User: The target is the N-terminal GLUE domain of zebrafish vacuolar protein-sorting-associated protein 36, and the binder is a nanobody.

Target sequence: MDRFMWTNGLLEMNETLVIQQRGVRLYDGEDKAKLDVGGVVLSTHRLLWRDQKNHECCICIPLSQVIFFEEQAAGIGKSAKIVIHLHP

Starting nanobody: QWQLVESGGGLVQAGGSLRLSCTASGFSIATGKTGWYRQTAGNEREWVAFIDVFADIEYADSVKGRFTISRDNAKNTVYLQMNSLKPEDTAVYYCATRLQPRGIVSMYWGQGTPVTVSS

Co-folded model of the target and the binder:
Amino acid sequence: MDRFMWTNGLLEMNETLVIQQRGVRLYDGEDKAKLDVGGVVLSTHRLLWRDQKNHECCICIPLSQVIFFEEQAAGIGKSAKIVIHLHP
Amino acid sequence: QWQLVESGGGLVQAGGSLRLSCTASGFSIATGKTGWYRQTAGNEREWVAFIDVFADIEYADSVKGRFTISRDNAKNTVYLQMNSLKPEDTAVYYCATRLQPRGIVSMYWGQGTPVTVSS
Repeated sequence: MDRFMWTNGLLEMNETLVIQQRGVRLYDGEDKAKLDVGGVVLSTHRLLWRDQKNHECCICIPLSQVIFFEEQAAGIGKSAKIVIHLHP
Repeated sequence: QWQLVESGGGLVQAGGSLRLSCTASGFSIATGKTGWYRQTAGNEREWVAFIDVFADIEYADSVKGRFTISRDNAKNTVYLQMNSLKPEDTAVYYCATRLQPRGIVSMYWGQGTPVTVSS
């Protein structure tokens, strides 16, 4: 949680929306019990996520904090996942 | 120049439909929380509907089930589809968006488009 920043969910004027996706579950590393389903926005600057049921819960990660992305393919009974590796 | 331009207003009989458009220029409509307000003479502007950056939508109780807001990012436009119109829906409809240039949240308004619903 200390790696996420709280945000009001608005973009900056020089910030462009790249992808918007609903129905995305967010996990924080090994702490599987913390976050639920929400909306994701990828912009030119940040990755944002907002809880679908609690719009006060809106967080972001600057893209400068991302080392790399890892794709985990879907399996039996499992959805595909994107793992985001952040700087310490 | 940041501008919002509304269109699609006019005269329609009760029970009819209109589609309002709000096109942004100078900025991307997707950066902010955009909505519709309406105003009759001598009254304050009344909120109608909005769509935010995450594409979450809310409606005022008076229009739920009759009005639909949507956004087309490629056309830089937010729409308000108004169905089952009533004389009480007669107003000037304004598009407005909440933006945060330099981190200060502000409202930016269009010029308005008049809608008249006759009995």

What is the site like?

Expert: It spans a strand surface, including target G39, V41, L48 and C58, and a loop carrying L10, L11, E12 and M13. Target R22 and R50 add positive charge. The nanobody's CDR2 faces the strands, while CDR1 and CDR3 meet the loop. Numbering is sequential along each chain and follows no antibody scheme. All structures and binding outcomes here are computed predictions, with none measured experimentally.

User: Call the best design so far the reference, beginning with this nanobody. What does F54W in CDR2 do?

Expert: The modelled interaction gets weaker, so the reference stays. Binder F54 lies across the strands. Tryptophan keeps much of that contact and adds a hydrogen bond to the target G39 backbone, but loses V40 and W49, while binder D56 loses target H55. The larger ring may shift CDR2.

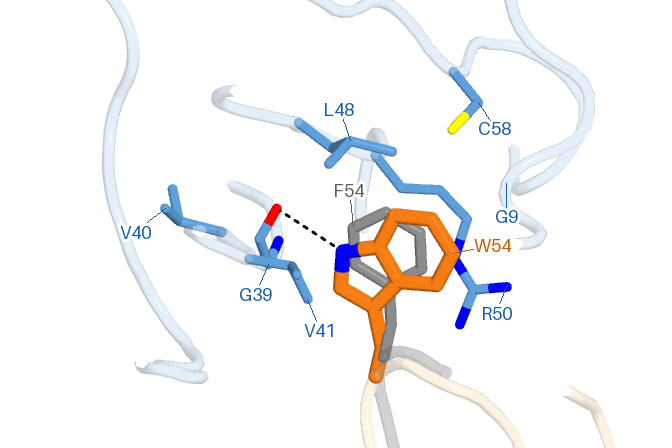
F54W is shown near target G39, V41 and R50, with the old side chain gray, the new one orange and target residues blue. The close-ups each come from a single predicted structure, whose polar contacts are dashed; only those that persist from model to model count as bonds in the text.

User: What about T31Y, V53I, A55S and V105F together?

Expert: This mutant is expected to be a far weaker binder and is dropped. In the reference, binder T31 and A55 hydrogen bond through their backbones to target L11 and R22 respectively, and both valines touch target L10. The mutant cannot be placed reliably, so no single replacement can be blamed.

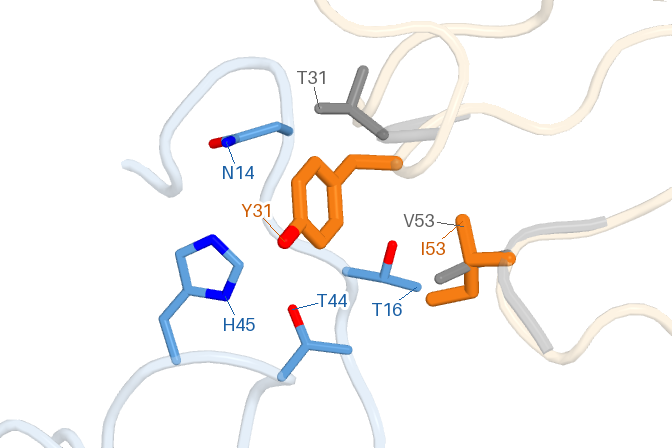
T31Y and V53I are shown near target N14, T16, T44 and H45, with the old binder overlaid on the new pose.

User: And T31Y alone, in CDR1?

Expert: It is predicted to be severely damaging even by itself, and threonine stays. Binder T31 rests against target L11 and pairs with its backbone. The mutant's position is uncertain, but an aromatic ring may be too bulky for such a close approach.

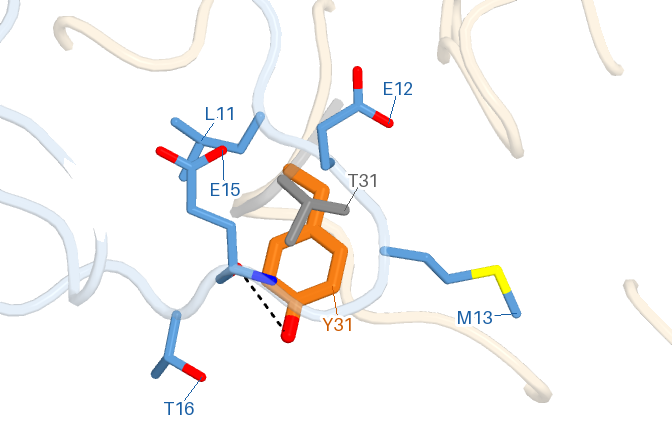
T31Y is shown beside target L11, E12 and M13.

User: How do F27T, G32F, V53W and L99M fare?

Expert: The modelled interaction gets much weaker, and none is kept. Originally, binder F27 and L99 contact target M13, G32 grazes target L10, and V53 sits against target L10, L11 and V41. No dependable arrangement emerges afterwards. Crowding by the new rings is plausible, as is losing the F27 contact.

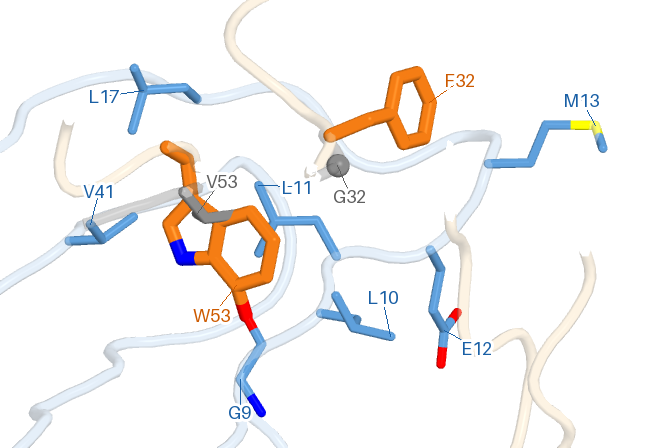
V53W and G32F are shown with target L10, L11 and V41.

User: What does T31E do?

Expert: The mutant is expected to be a weaker binder, so the reference stands. Its placement is too uncertain to tell whether the pairing with target L11 survives. A negative charge may be unwelcome beside that leucine and the acidic target E12 and E15.

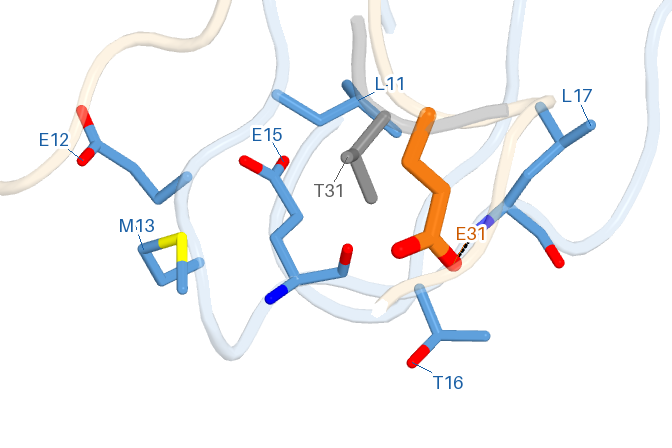
T31E is shown near target L11, E12 and E15.

User: And R98K, in CDR3?

Expert: This replacement is predicted to be advantageous and enters the reference. Arginine only brushes target L10, whereas lysine settles against it. The charge is unchanged, so the slimmer side chain may simply fit better against the leucine.

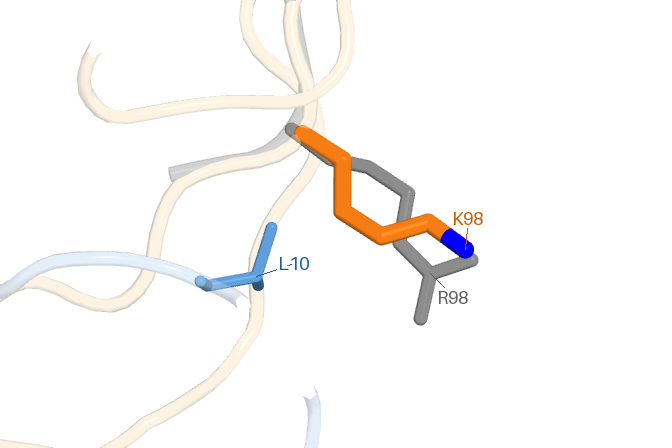
R98K is shown beside target L10.

User: What happens with P101I, also in CDR3?

Expert: The modelled interaction gets stronger, making this mutant the reference. Proline hardly reaches target M13, but isoleucine lies against it. The backbones of binder R102 and G103 gain hydrogen bonds to target E12, and binder Q100 trades its bond to the target L10 backbone for a backbone pairing with M13. Removing proline's constraint may let CDR3 settle while the new side chain adds hydrophobic contact.

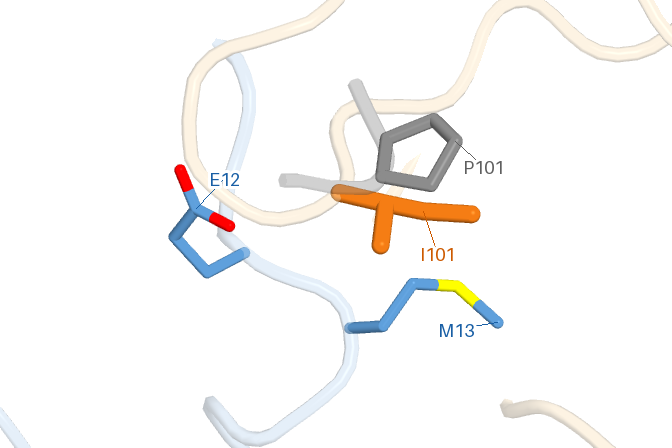
P101I is shown with target E12 and M13.

User: What about T31V, D52E, F54N and R102Q?

Expert: Together they are predicted to be highly damaging and are discarded. In the reference, binder T31 meets target L11, D52 forms a salt bridge with target R50, F54 covers the strands and R102 bonds to target E12. The mutant has no trustworthy placement. Losing the aromatic ring is a likely cause, though it is not isolated here.

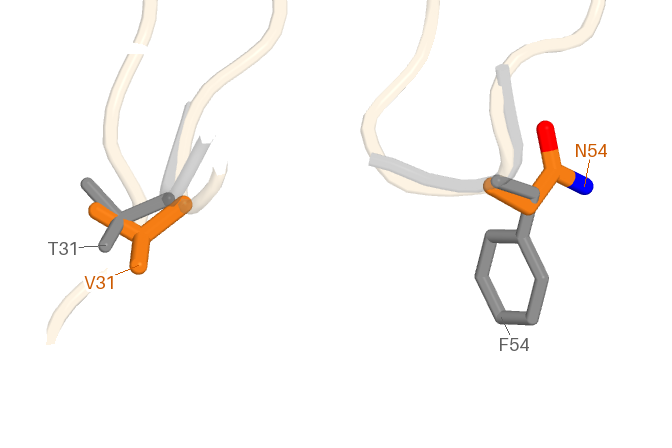
F54N and T31V are shown with the old binder overlaid on the new pose and no target residue near enough to draw.

User: And T31I, K33R, I57T and S106N?

Expert: This mutant is expected to be a stronger binder and becomes the reference. Binder I31 keeps threonine's contacts with target L11 and also reaches M13. Binder position 33 still only skims target L10, and positions 57 and 106 make no lasting contact before or after. Binder K98 and L99 lose their packing against target L10 and M13 respectively. Isoleucine's extra hydrophobic surface could explain the gain, but the credit belongs to the whole set.

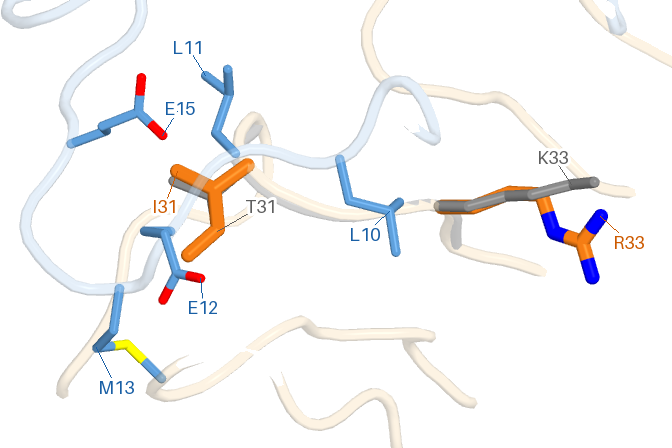
T31I and K33R are shown near target L10, L11 and M13.

User: How about R33K, A55G, I101V and N106S?

Expert: They are predicted to be tolerated, with no clear gain, so the reference is unchanged. Binder G55 keeps the backbone bond to target R22, which needs no side chain, and V101 still meets target M13. The reversions at 33 and 106 make little or no contact. Binder K98 regains target L10, while F54 loses target G9.

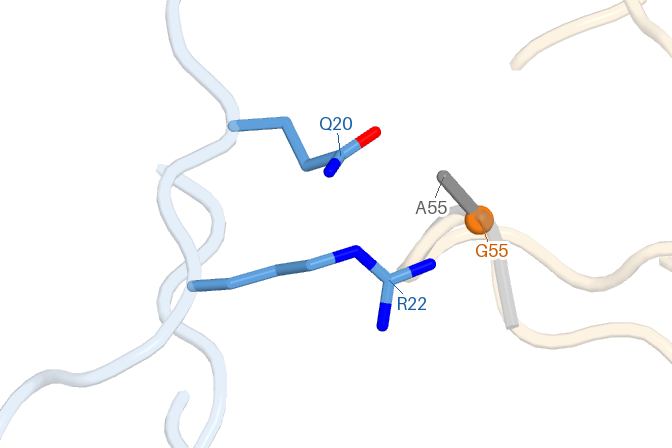
A55G is shown with target Q20 and R22.

User: What if R33K and A55G come with I29F and L99I?

Expert: The modelled interaction gets weaker, and the set is dropped. Binder position 29 has no stable target contact either way, and position 99 shifts from grazing target L10 to grazing M13. Binder G55 again holds target R22, and F54 again loses target G9. Since the shared replacements also appear in the previous mutant, suspicion falls on I29F or L99I, but the contacts do not explain the decline.

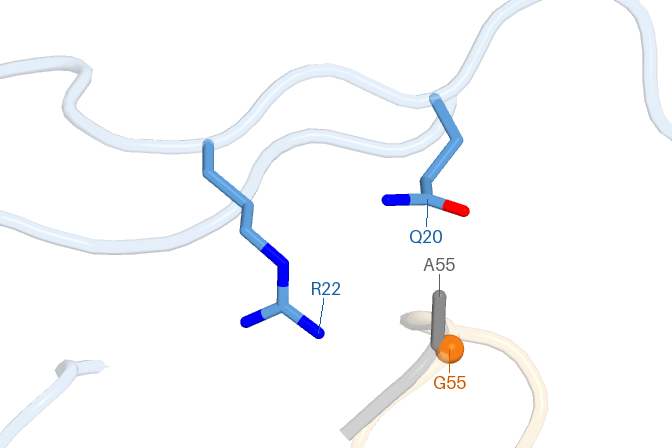
A55G is shown beside target Q20 and R22.

User: What does F54K do?

Expert: A far weaker binder is expected, so phenylalanine stays. Its broad contact with the strands gives way to an unresolved binding position. Lysine probably suits this patch poorly, lacking a flat ring and bringing positive charge near target R50.

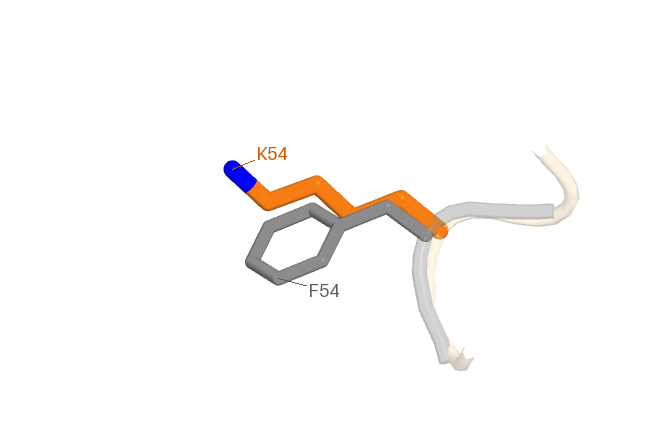
F54K is shown with the old binder overlaid on the new pose and no target residue within drawing range.

User: And R102K, in CDR3?

Expert: The modelled interaction stays about the same, and the reference keeps arginine. Either residue bonds to target E12 through its backbone, which probably explains the indifference. Binder K98 also regains contact with target L10.

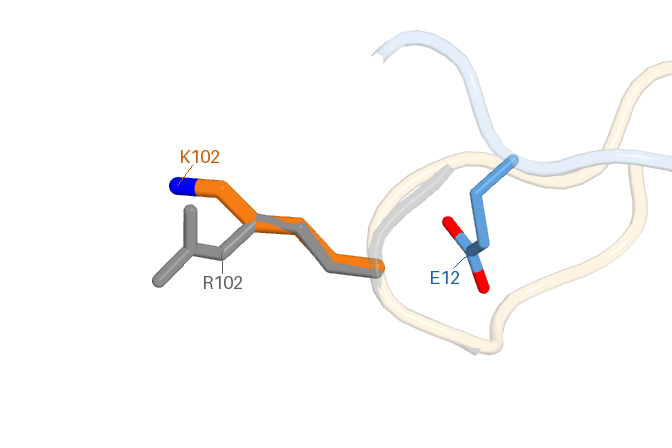
R102K is shown next to target E12.

User: What about A30G, in CDR1?

Expert: It is predicted to be tolerated, with no real change, and is not adopted. Alanine rests on target L17, while glycine only brushes L11 and L17. That small methyl contact seems to contribute little.

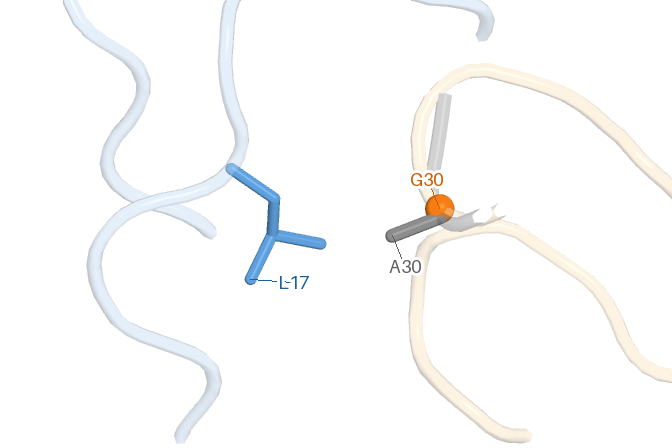
A30G is shown with target L17.

User: And D56S, in CDR2?

Expert: This mutant is expected to bind about equally well, so the reference stands. Binder D56 forms salt bridges with target R22 and R50, and both touches and hydrogen bonds to H55. Serine scarcely reaches any of them, although binder K98 regains target L10. The contacts do not readily explain the tie; perhaps the salt bridges only just repay the cost of shedding water.

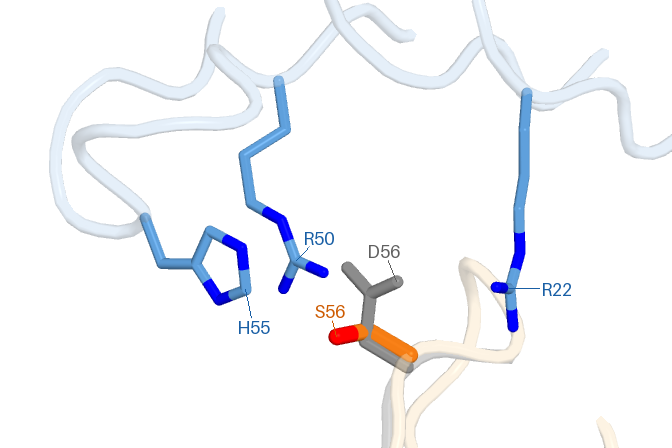
D56S is shown near target R22, R50 and H55.

User: Which design is best overall?

Expert: It is the reference carrying T31I, K33R, I57T, R98K, P101I and S106N. It is expected to be a much stronger binder than the starting nanobody, with moderate confidence in its modelled interface.

Final sequence: QWQLVESGGGLVQAGGSLRLSCTASGFSIAIGRTGWYRQTAGNEREWVAFIDVFADTEYADSVKGRFTISRDNAKNTVYLQMNSLKPEDTAVYYCATKLQIRGIVNMYWGQGTPVTVSS

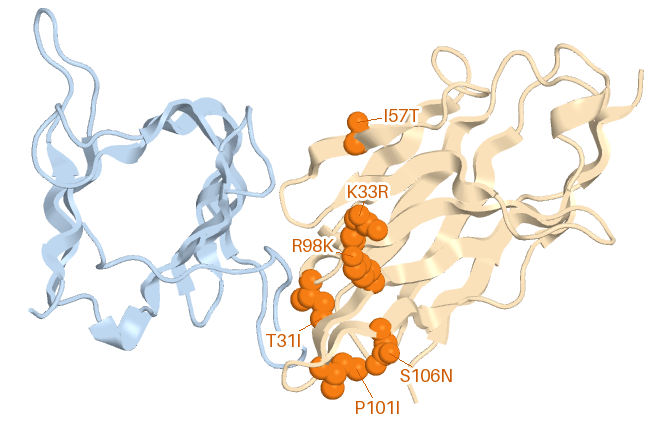
The final complex is shown with the target pale blue, the binder pale orange and side chains that differ from the start as orange spheres.

User: What does this target want from a binder?

Expert: The predictions favor phenylalanine at binder position 54, spread over the strands around target V41 and L48. They also favor hydrophobic cover for target L10, L11 and M13, supplied by binder W2, F27, I31, V53, I101 and V105. Within that group, only I101 has a benefit shown in isolation, and valine there appears acceptable. Lysine is preferred to arginine at binder position 98.

Backbone hydrogen bonds from binder positions 31, 55, 102 and 103 complete the modelled interface, along with polar contacts from Q100 to target N8 and E12 and from D52 to target R50. Binder positions 30, 56 and 102 accept the replacements tried, even when salt bridges are lost.

The predictions disfavor tryptophan or lysine at binder position 54 and tyrosine or glutamate at 31. Large aromatic residues at 29, 32 and 53 also look risky, though that evidence comes only from combined replacements.